The site on this bacterial DUF695 domain-containing protein mixes greasy side chains with many charged ones, mostly acidic, across strands and their neighboring loops. A binder has to cover the nonpolar patches without stranding the charges beside them. All the complexes here are modeled, so structures and binding outcomes alike are predictions rather than measurements.

The target sequence is: MSDDQNTIYTFDYFINSWQDASQEMKDIFIELKEYLEQMEGVSFDFKGRAGISYSLRAKHDNQKDRELFAMIDVIDDDPENRWLSICFYGDLITDPDDVGDLVPEGLLGEDAHCFDLYEPDAGEVSYLKERLKEACINASK

The starting 63-residue minibinder is: METLEERMEKLIERLEKFLKQSNSPKVKEFASKVFKKFEEGKYSEKDYRKHRYYVDRIEESLQ

This is the structural model for those sequences.
């Protein structure tokens, strides 16, 4: 077993290291991962870049060409003021309230449709969960 | 010591470099929106951090 399999940037390690500031964002980050865990066929890859972002990437077993269907990032350029950015491929979701941003080529070389959560608003979290479920279903096909 | 305005100026310079390297209409449209916010002077710390993150994402995809 190599030391790389025990890297310090696991999801659990990051969550345990996240103390004090932005705890409501931490709680939501955990909530979104738990929501995805309830879906059949979903697995995760986690990439930690301290001072930049912590990236949780969800993939469905049925995906053949893409490495993820959703990317949930904790923005860490100011650890005292973290927020969440959730990005999707546009063909996997709808945005009925038109609140997403297009980030050209920003999701592993394809266009990203990103939703930013700055405040712990339950309505916004519910909207994001709808997008996550929609993306997972479409990715599973 | 770096002001919000100075940070935005640096972000604008990064976007200008992308425009010289890319012919993508979507990159041009994205950059135009950021340039407009900068010209109007109505941007917050959150605006800066969001757009810096998006620019970082675009840069990573071009590597």
């Amino acid at each position: 077993m190599s030391d790389d399999q025990n890297t310090i940037y696991t999801f659990d390690y990051f969550i345990n290291s996240w103390q004090d500031a932005s705890q409501e964002m931490k709680d939501i980050f955990i909530e979104l991962k738990e929501y995805l865990e309830q879906m059949e066929g979903v697995s995760f890859d986690f990439k930690g870049r301290a001072g930049i972002s912590y990236s949780l990437r969800a993939k469905h077993d049925n995906q053949k060409d893409r490495e993820l269907f959703a990317m949930i990032d904790v923005i860490d350029d100011d650890p005292e003021n973290r927020w969440l950015s959730i990005c999707f491929y546009g063909d996997l979701i709808t945005d009925p309230d038109d609140v997403g941003d297009l980030v050209p080529e920003g999701l592993l070389g394809e266009d990203a449709h990103c939703f930013d959560l700055y405040e712990p608003d339950a309505g916004e979290v519910s909207y994001l969960k709808e997008r996550l479920k929609e993306a997972c279903i479409n990715a599973s096909k | 010591m770096e002001t919000l305005e100075e940070r935005m100026e640096k972000l604008i310079e990064r976007l200008e470099k992308f425009l010289k390297q890319s012919n993508s209409p979507k990159v041009k449209e994205f950059a135009s929106k950021v340039f407009k916010k900068f010209e109007e002077g109505k941007y917050s710390e959150k605006d800066y951090r969001k757009h810096r993150y998006y620019v970082d994402r675009i840069e990573e995809s071009l590597q």

Helix 3 of the binder supplies most contacts. Its Arg49 and Arg52 pair with target Asp77, while its Tyr53 hydrogen-bonds to target Asp73 and packs against Ile75. Binder Val27 (helix 2) and Ile58 (helix 3) rest on target Pro104. Each step mutates the best design so far, called the parent.

For the F30H and Y54S variant, binding probably deteriorates sharply. In the parent, Phe30 in helix 2 sits on target Pro104, and Tyr54 in helix 3 hydrogen-bonds to target Asp101 and Asp116 while covering Val103 and Cys114. Histidine is more polar and serine much shorter, but the variant has no reliable docked structure, and the blame cannot be divided.

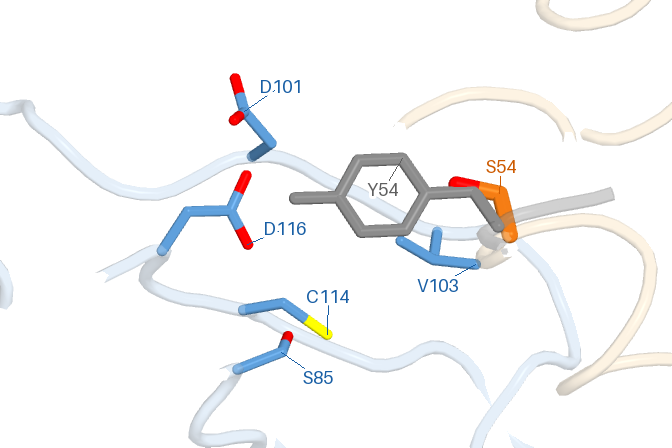
Y54S beside target Asp101, Val103, Cys114 and Asp116, with the old side chain gray, the new one orange and target residues blue. Dashes in these pictures mark polar contacts in a single prediction; a bond that most other predictions lack is treated as absent in the text.

With R57L in place, the target is predicted to be engaged better than by the parent. This helix 3 arginine packs on target Met71 and Gly106 and hydrogen-bonds to the latter's backbone. Leucine keeps only the Gly106 packing, while binder Ser61 gains backbone partners in target Leu108 and Gly109. A compact nonpolar side chain may let the binder's tail settle against that loop. R57L is carried forward.

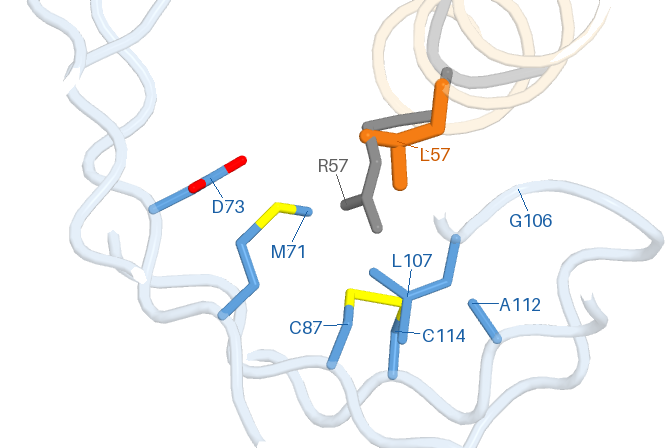
R57L near target Met71, Gly106 and Cys114.

Incorporating K50L and L62V is not expected to alter affinity. In helix 3, Lys50 trades its salt bridge to target Asp101 for leucine packing on target Trp83 and Asp116, plausibly an even exchange. In the tail, either residue at 62 only grazes target Glu105. The parent stays.

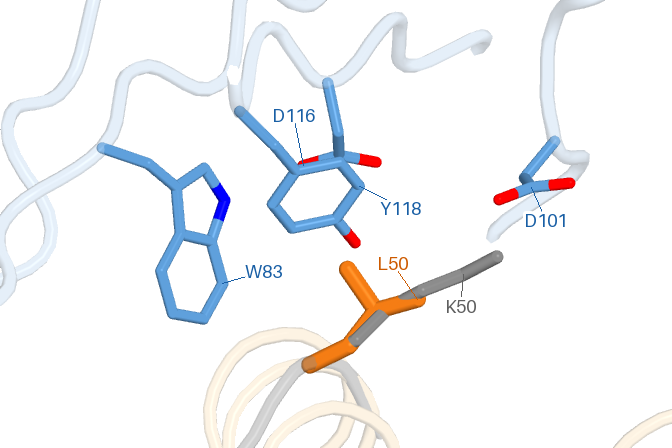
K50L among target Trp83, Asp101, Asp116 and Tyr118.

Given Y54L and E60G, the binder is predicted to bind more readily. Leu54 keeps the contact with target Val103 but gives up the hydrogen bonds to both aspartates, and binder Lys50 now pairs with target Asp116. Gly60, in the tail, loses glutamate's salt bridge to target Arg49. Lost contacts hardly explain a gain, though glycine may allow a more comfortable turn out of the helix. Both mutations are kept.

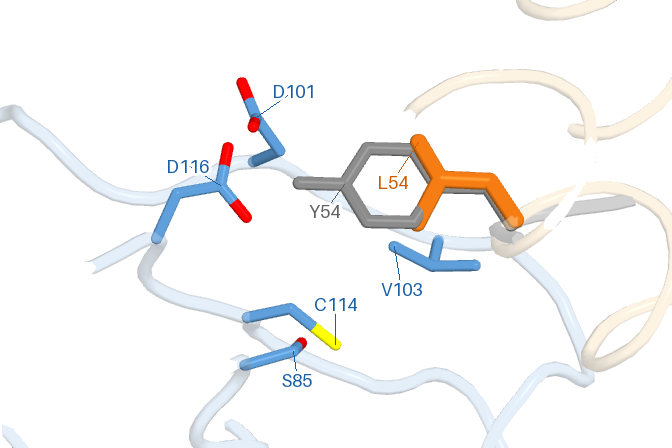
Y54L beside target Asp101, Val103 and Asp116.

When S32E is introduced, predicted binding is essentially unchanged. Neither serine nor glutamate at this helix 2 position makes lasting contact with the target, so the new charge presumably goes unnoticed. It is not kept.

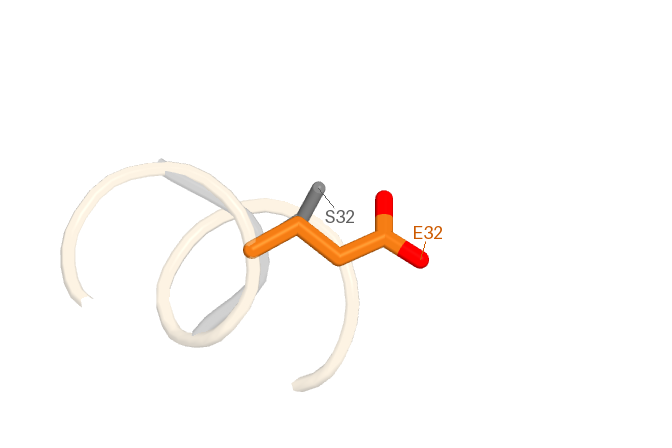
S32E, with no target residue close enough to draw.

The binder bearing L57I and Q63E is predicted to underperform the parent badly. Ile57 touches target Val103 and Gly106, as leucine does. The terminal Gln63 packs on target Leu108 and hydrogen-bonds through the backbone with target Arg57, and glutamate loses both. That loss could be responsible, as could isoleucine's branching close to the helix backbone. Both are dropped.

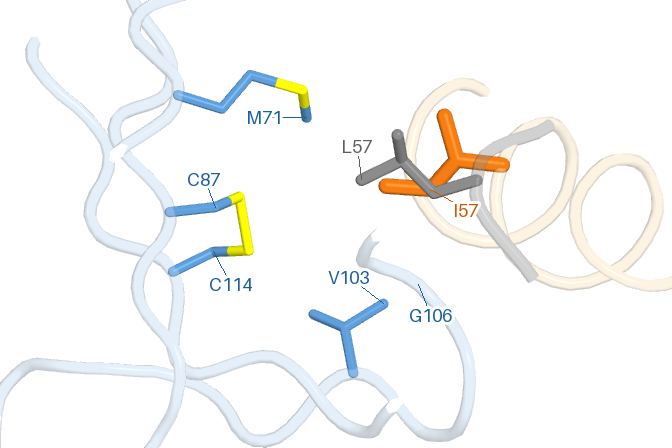
L57I near target Met71, Val103 and Gly106.

For the F18Q and K46R variant, binding probably holds steady. Phe18 in helix 1 merely brushes target Glu105, so glutamine has little to lose. In helix 3, arginine lies against target Tyr118 just as lysine does. The parent stands.

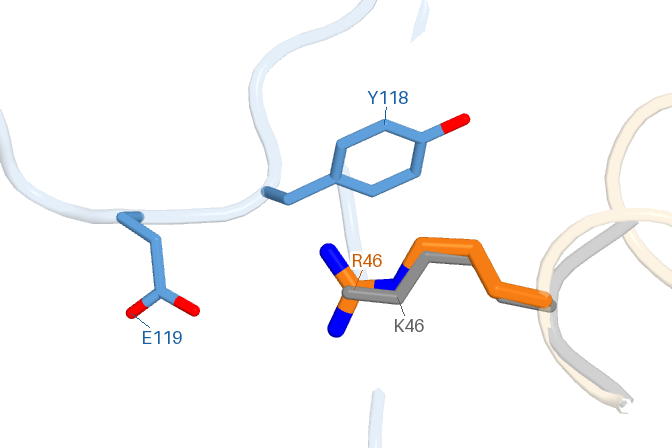
K46R beside target Tyr118 and Glu119.

With L62E in place, the modeled engagement is worse than the parent's. Leu62 has a backbone hydrogen bond with target Arg57. Glutamate instead forms a salt bridge with target Arg49, packs on Ile52 and hydrogen-bonds to Ser53, but also comes close to Asp73. Repulsion from that aspartate and the lost backbone bond may outweigh the gains, and leucine stays.

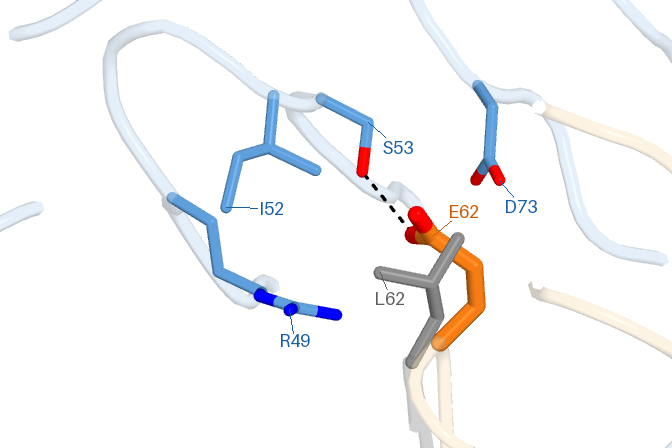
L62E among target Arg49, Ile52, Ser53 and Asp73.

Incorporating F18L and L57I is expected to reduce affinity greatly. Leu18 makes no lasting target contact, and Ile57 again meets target Val103 and Gly106. Binder Leu62 and Gln63, however, let go of target Arg57, and Gln63 leaves target Leu108. Isoleucine has now accompanied a dislodged tail twice, which makes its shape the likely cause, although it is never tested alone. Neither mutation is kept.

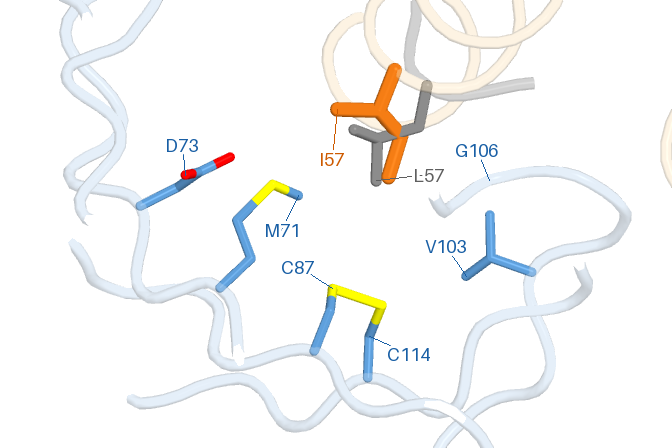
L57I near target Val103, Gly106 and Cys114.

Carrying F18E and L54Y, the binder is predicted to bind more readily. Tyrosine restores the hydrogen bonds to target Asp101 and Asp116 and the packing on Cys114, while binder Lys50 releases Asp116. Glu18 only puts a like charge near target Glu105, so tyrosine, with both a ring and a hydroxyl to offer, seems the likelier contributor. That in turn suggests the earlier gain came from Gly60. This variant becomes the parent.

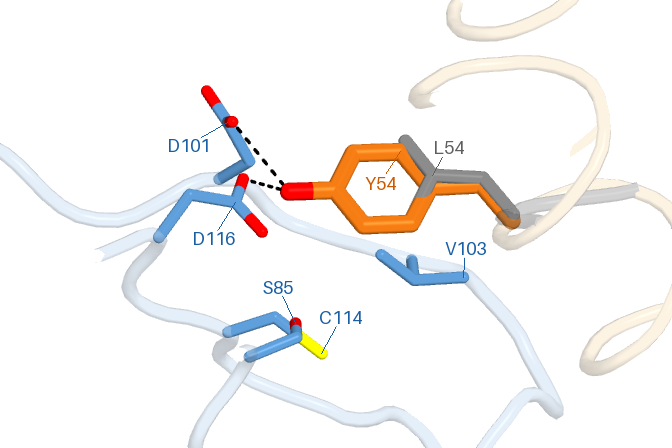
L54Y beside target Asp101, Val103, Cys114 and Asp116.

When G60E and L62A are introduced, predicted binding is weakened. Glu60 regains its salt bridge to target Arg49, but Ala62 and binder Gln63 lose their backbone bonds with target Arg57. Binder Ser61 picks up bonds to the target's loop backbone, apparently too little to compensate. Either mutation could be shifting the tail, and both are discarded.

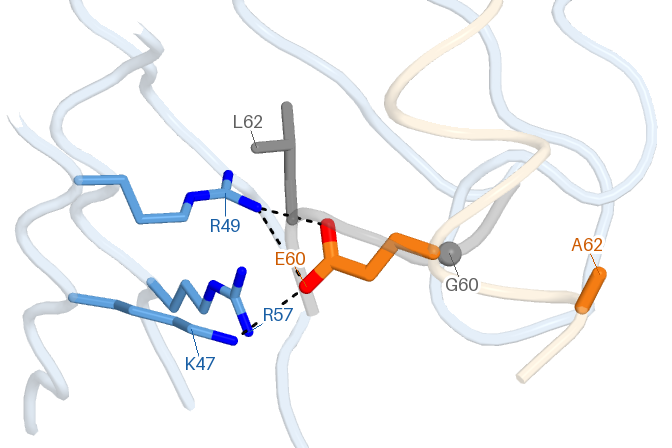
G60E and L62A near target Lys47, Arg49 and Arg57, with the old binder laid onto the new pose.

The binder bearing F30D is predicted to fall far short of the parent. The phenyl ring's packing on target Pro104 gives way to a faint touch on Leu102, and binder Lys26 also slips off Pro104. A short, charged side chain is probably a poor cover for this nonpolar patch. Phe30 stays.

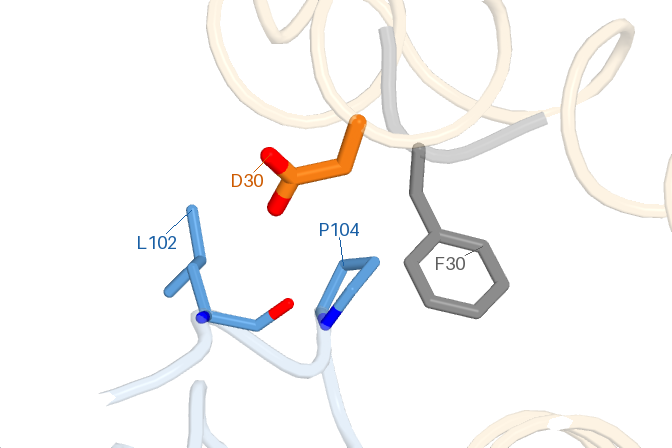
F30D near target Leu102 and Pro104.

For the R7K and G60E variant, binding probably deteriorates severely. Position 7 in helix 1 has no stable target contact with either residue. Glu60 again pairs with target Arg49, while binder Lys26 loses its packing on target Leu102. The contacts do not explain so large a drop, but both returns to Glu60 fare worse, pointing toward a preference for glycine. The parent is retained.

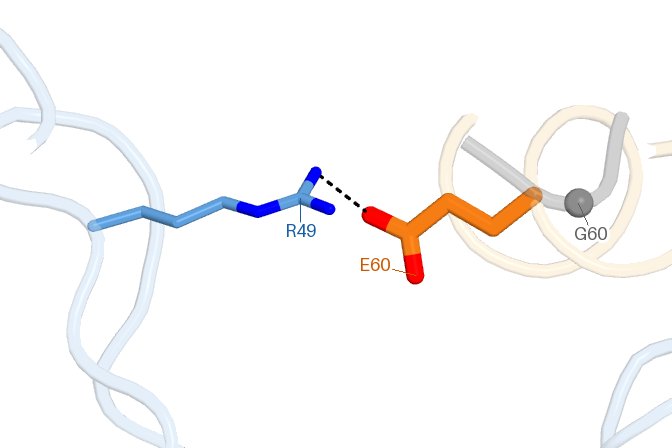
G60E near target Arg49.

With D56Y in place, the target is predicted to be engaged less well. In helix 3, aspartate only skims target Ile52, whereas tyrosine packs against it. Elsewhere, binder Lys26, Arg49 and Arg52 lose packing on target Leu102, Asp78 and Asp77, respectively. The bulky ring may nudge the binder out of position, and it is not kept.

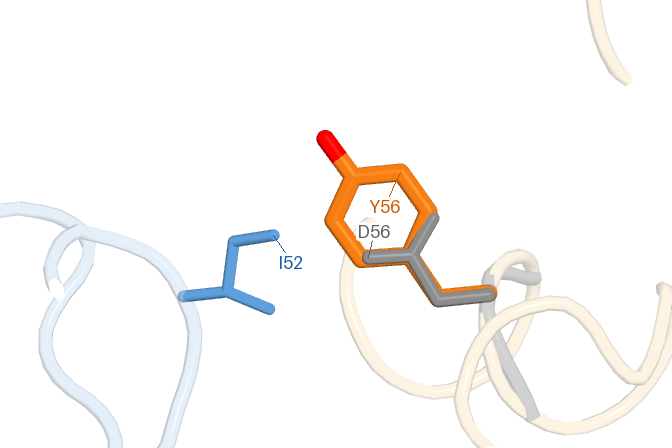
D56Y beside target Ile52.

Incorporating K46Q should leave predicted affinity about the same. Glutamine packs on target Tyr118 as lysine and arginine do, suggesting that this contact does not need a positive charge. The parent is unchanged.

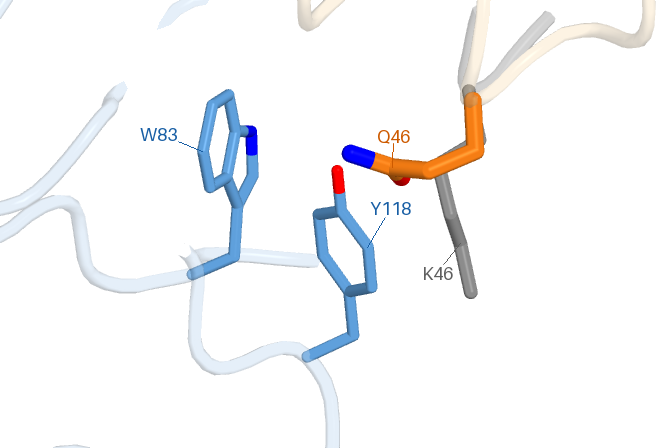
K46Q near target Trp83 and Tyr118.

Given L62I and Q63N, the binder is expected to bind much as before. Ile62 keeps the backbone bond with target Arg57 and adds packing on target Arg49. Asn63 stays on target Leu108 and switches its backbone bond from target Arg57 to Arg49. These conservative swaps seem to keep the tail anchored, and the parent stays.

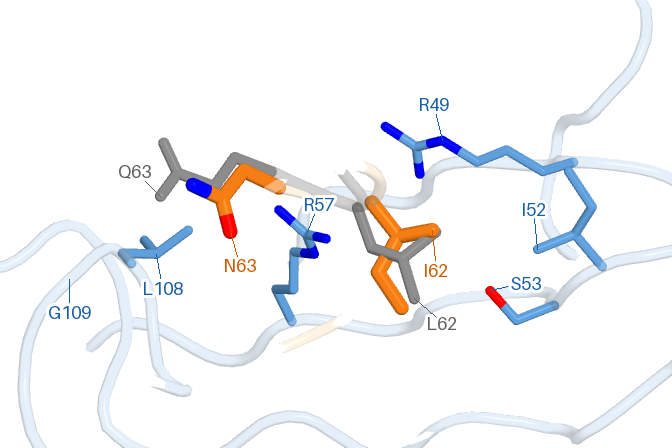
L62I and Q63N near target Arg49, Arg57 and Leu108.

The best design overall carries F18E, R57L and E60G. Its interface is modeled with confidence, and it is predicted to bind far better than the starting binder.

Its sequence is: METLEERMEKLIERLEKELKQSNSPKVKEFASKVFKKFEEGKYSEKDYRKHRYYVDLIEGSLQ

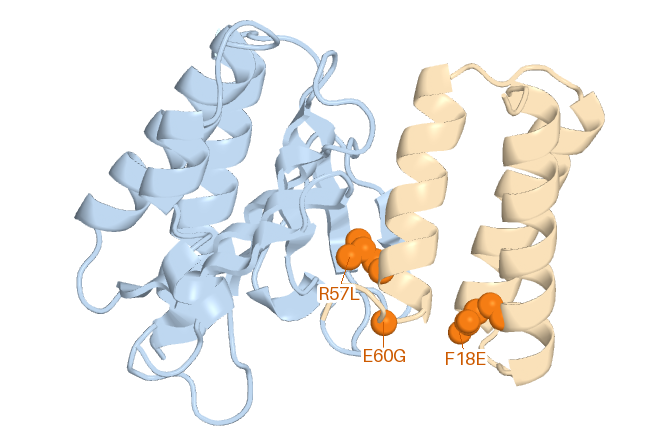
The final complex, with the target pale blue, the binder pale orange and side chains that differ from the start as orange spheres.

The predictions favor a nonpolar cover for target Pro104 and Val103, supplied by binder Phe30, Val27, Ile58 and Leu57. At binder position 54 they lean toward tyrosine, which packs while hydrogen-bonding to target Asp101 and Asp116. Binder Arg49, Arg52 and Tyr53 meet target Asp77 and Asp73 in the best design, though their importance is untested. The tail appears to do best with glycine at 60 and neutral residues at 62 and 63, held near target Arg57 and Leu108. Binder positions 18, 32, 46 and 50 look tolerant.

The predictions argue against aspartate at binder position 30, tyrosine at 56 and glutamate at 62, and less directly against isoleucine at 57 and glutamate at 60. On this surface, an added salt bridge or packing contact can come with weaker predicted binding, so check what the rest of the binder gives up to make it.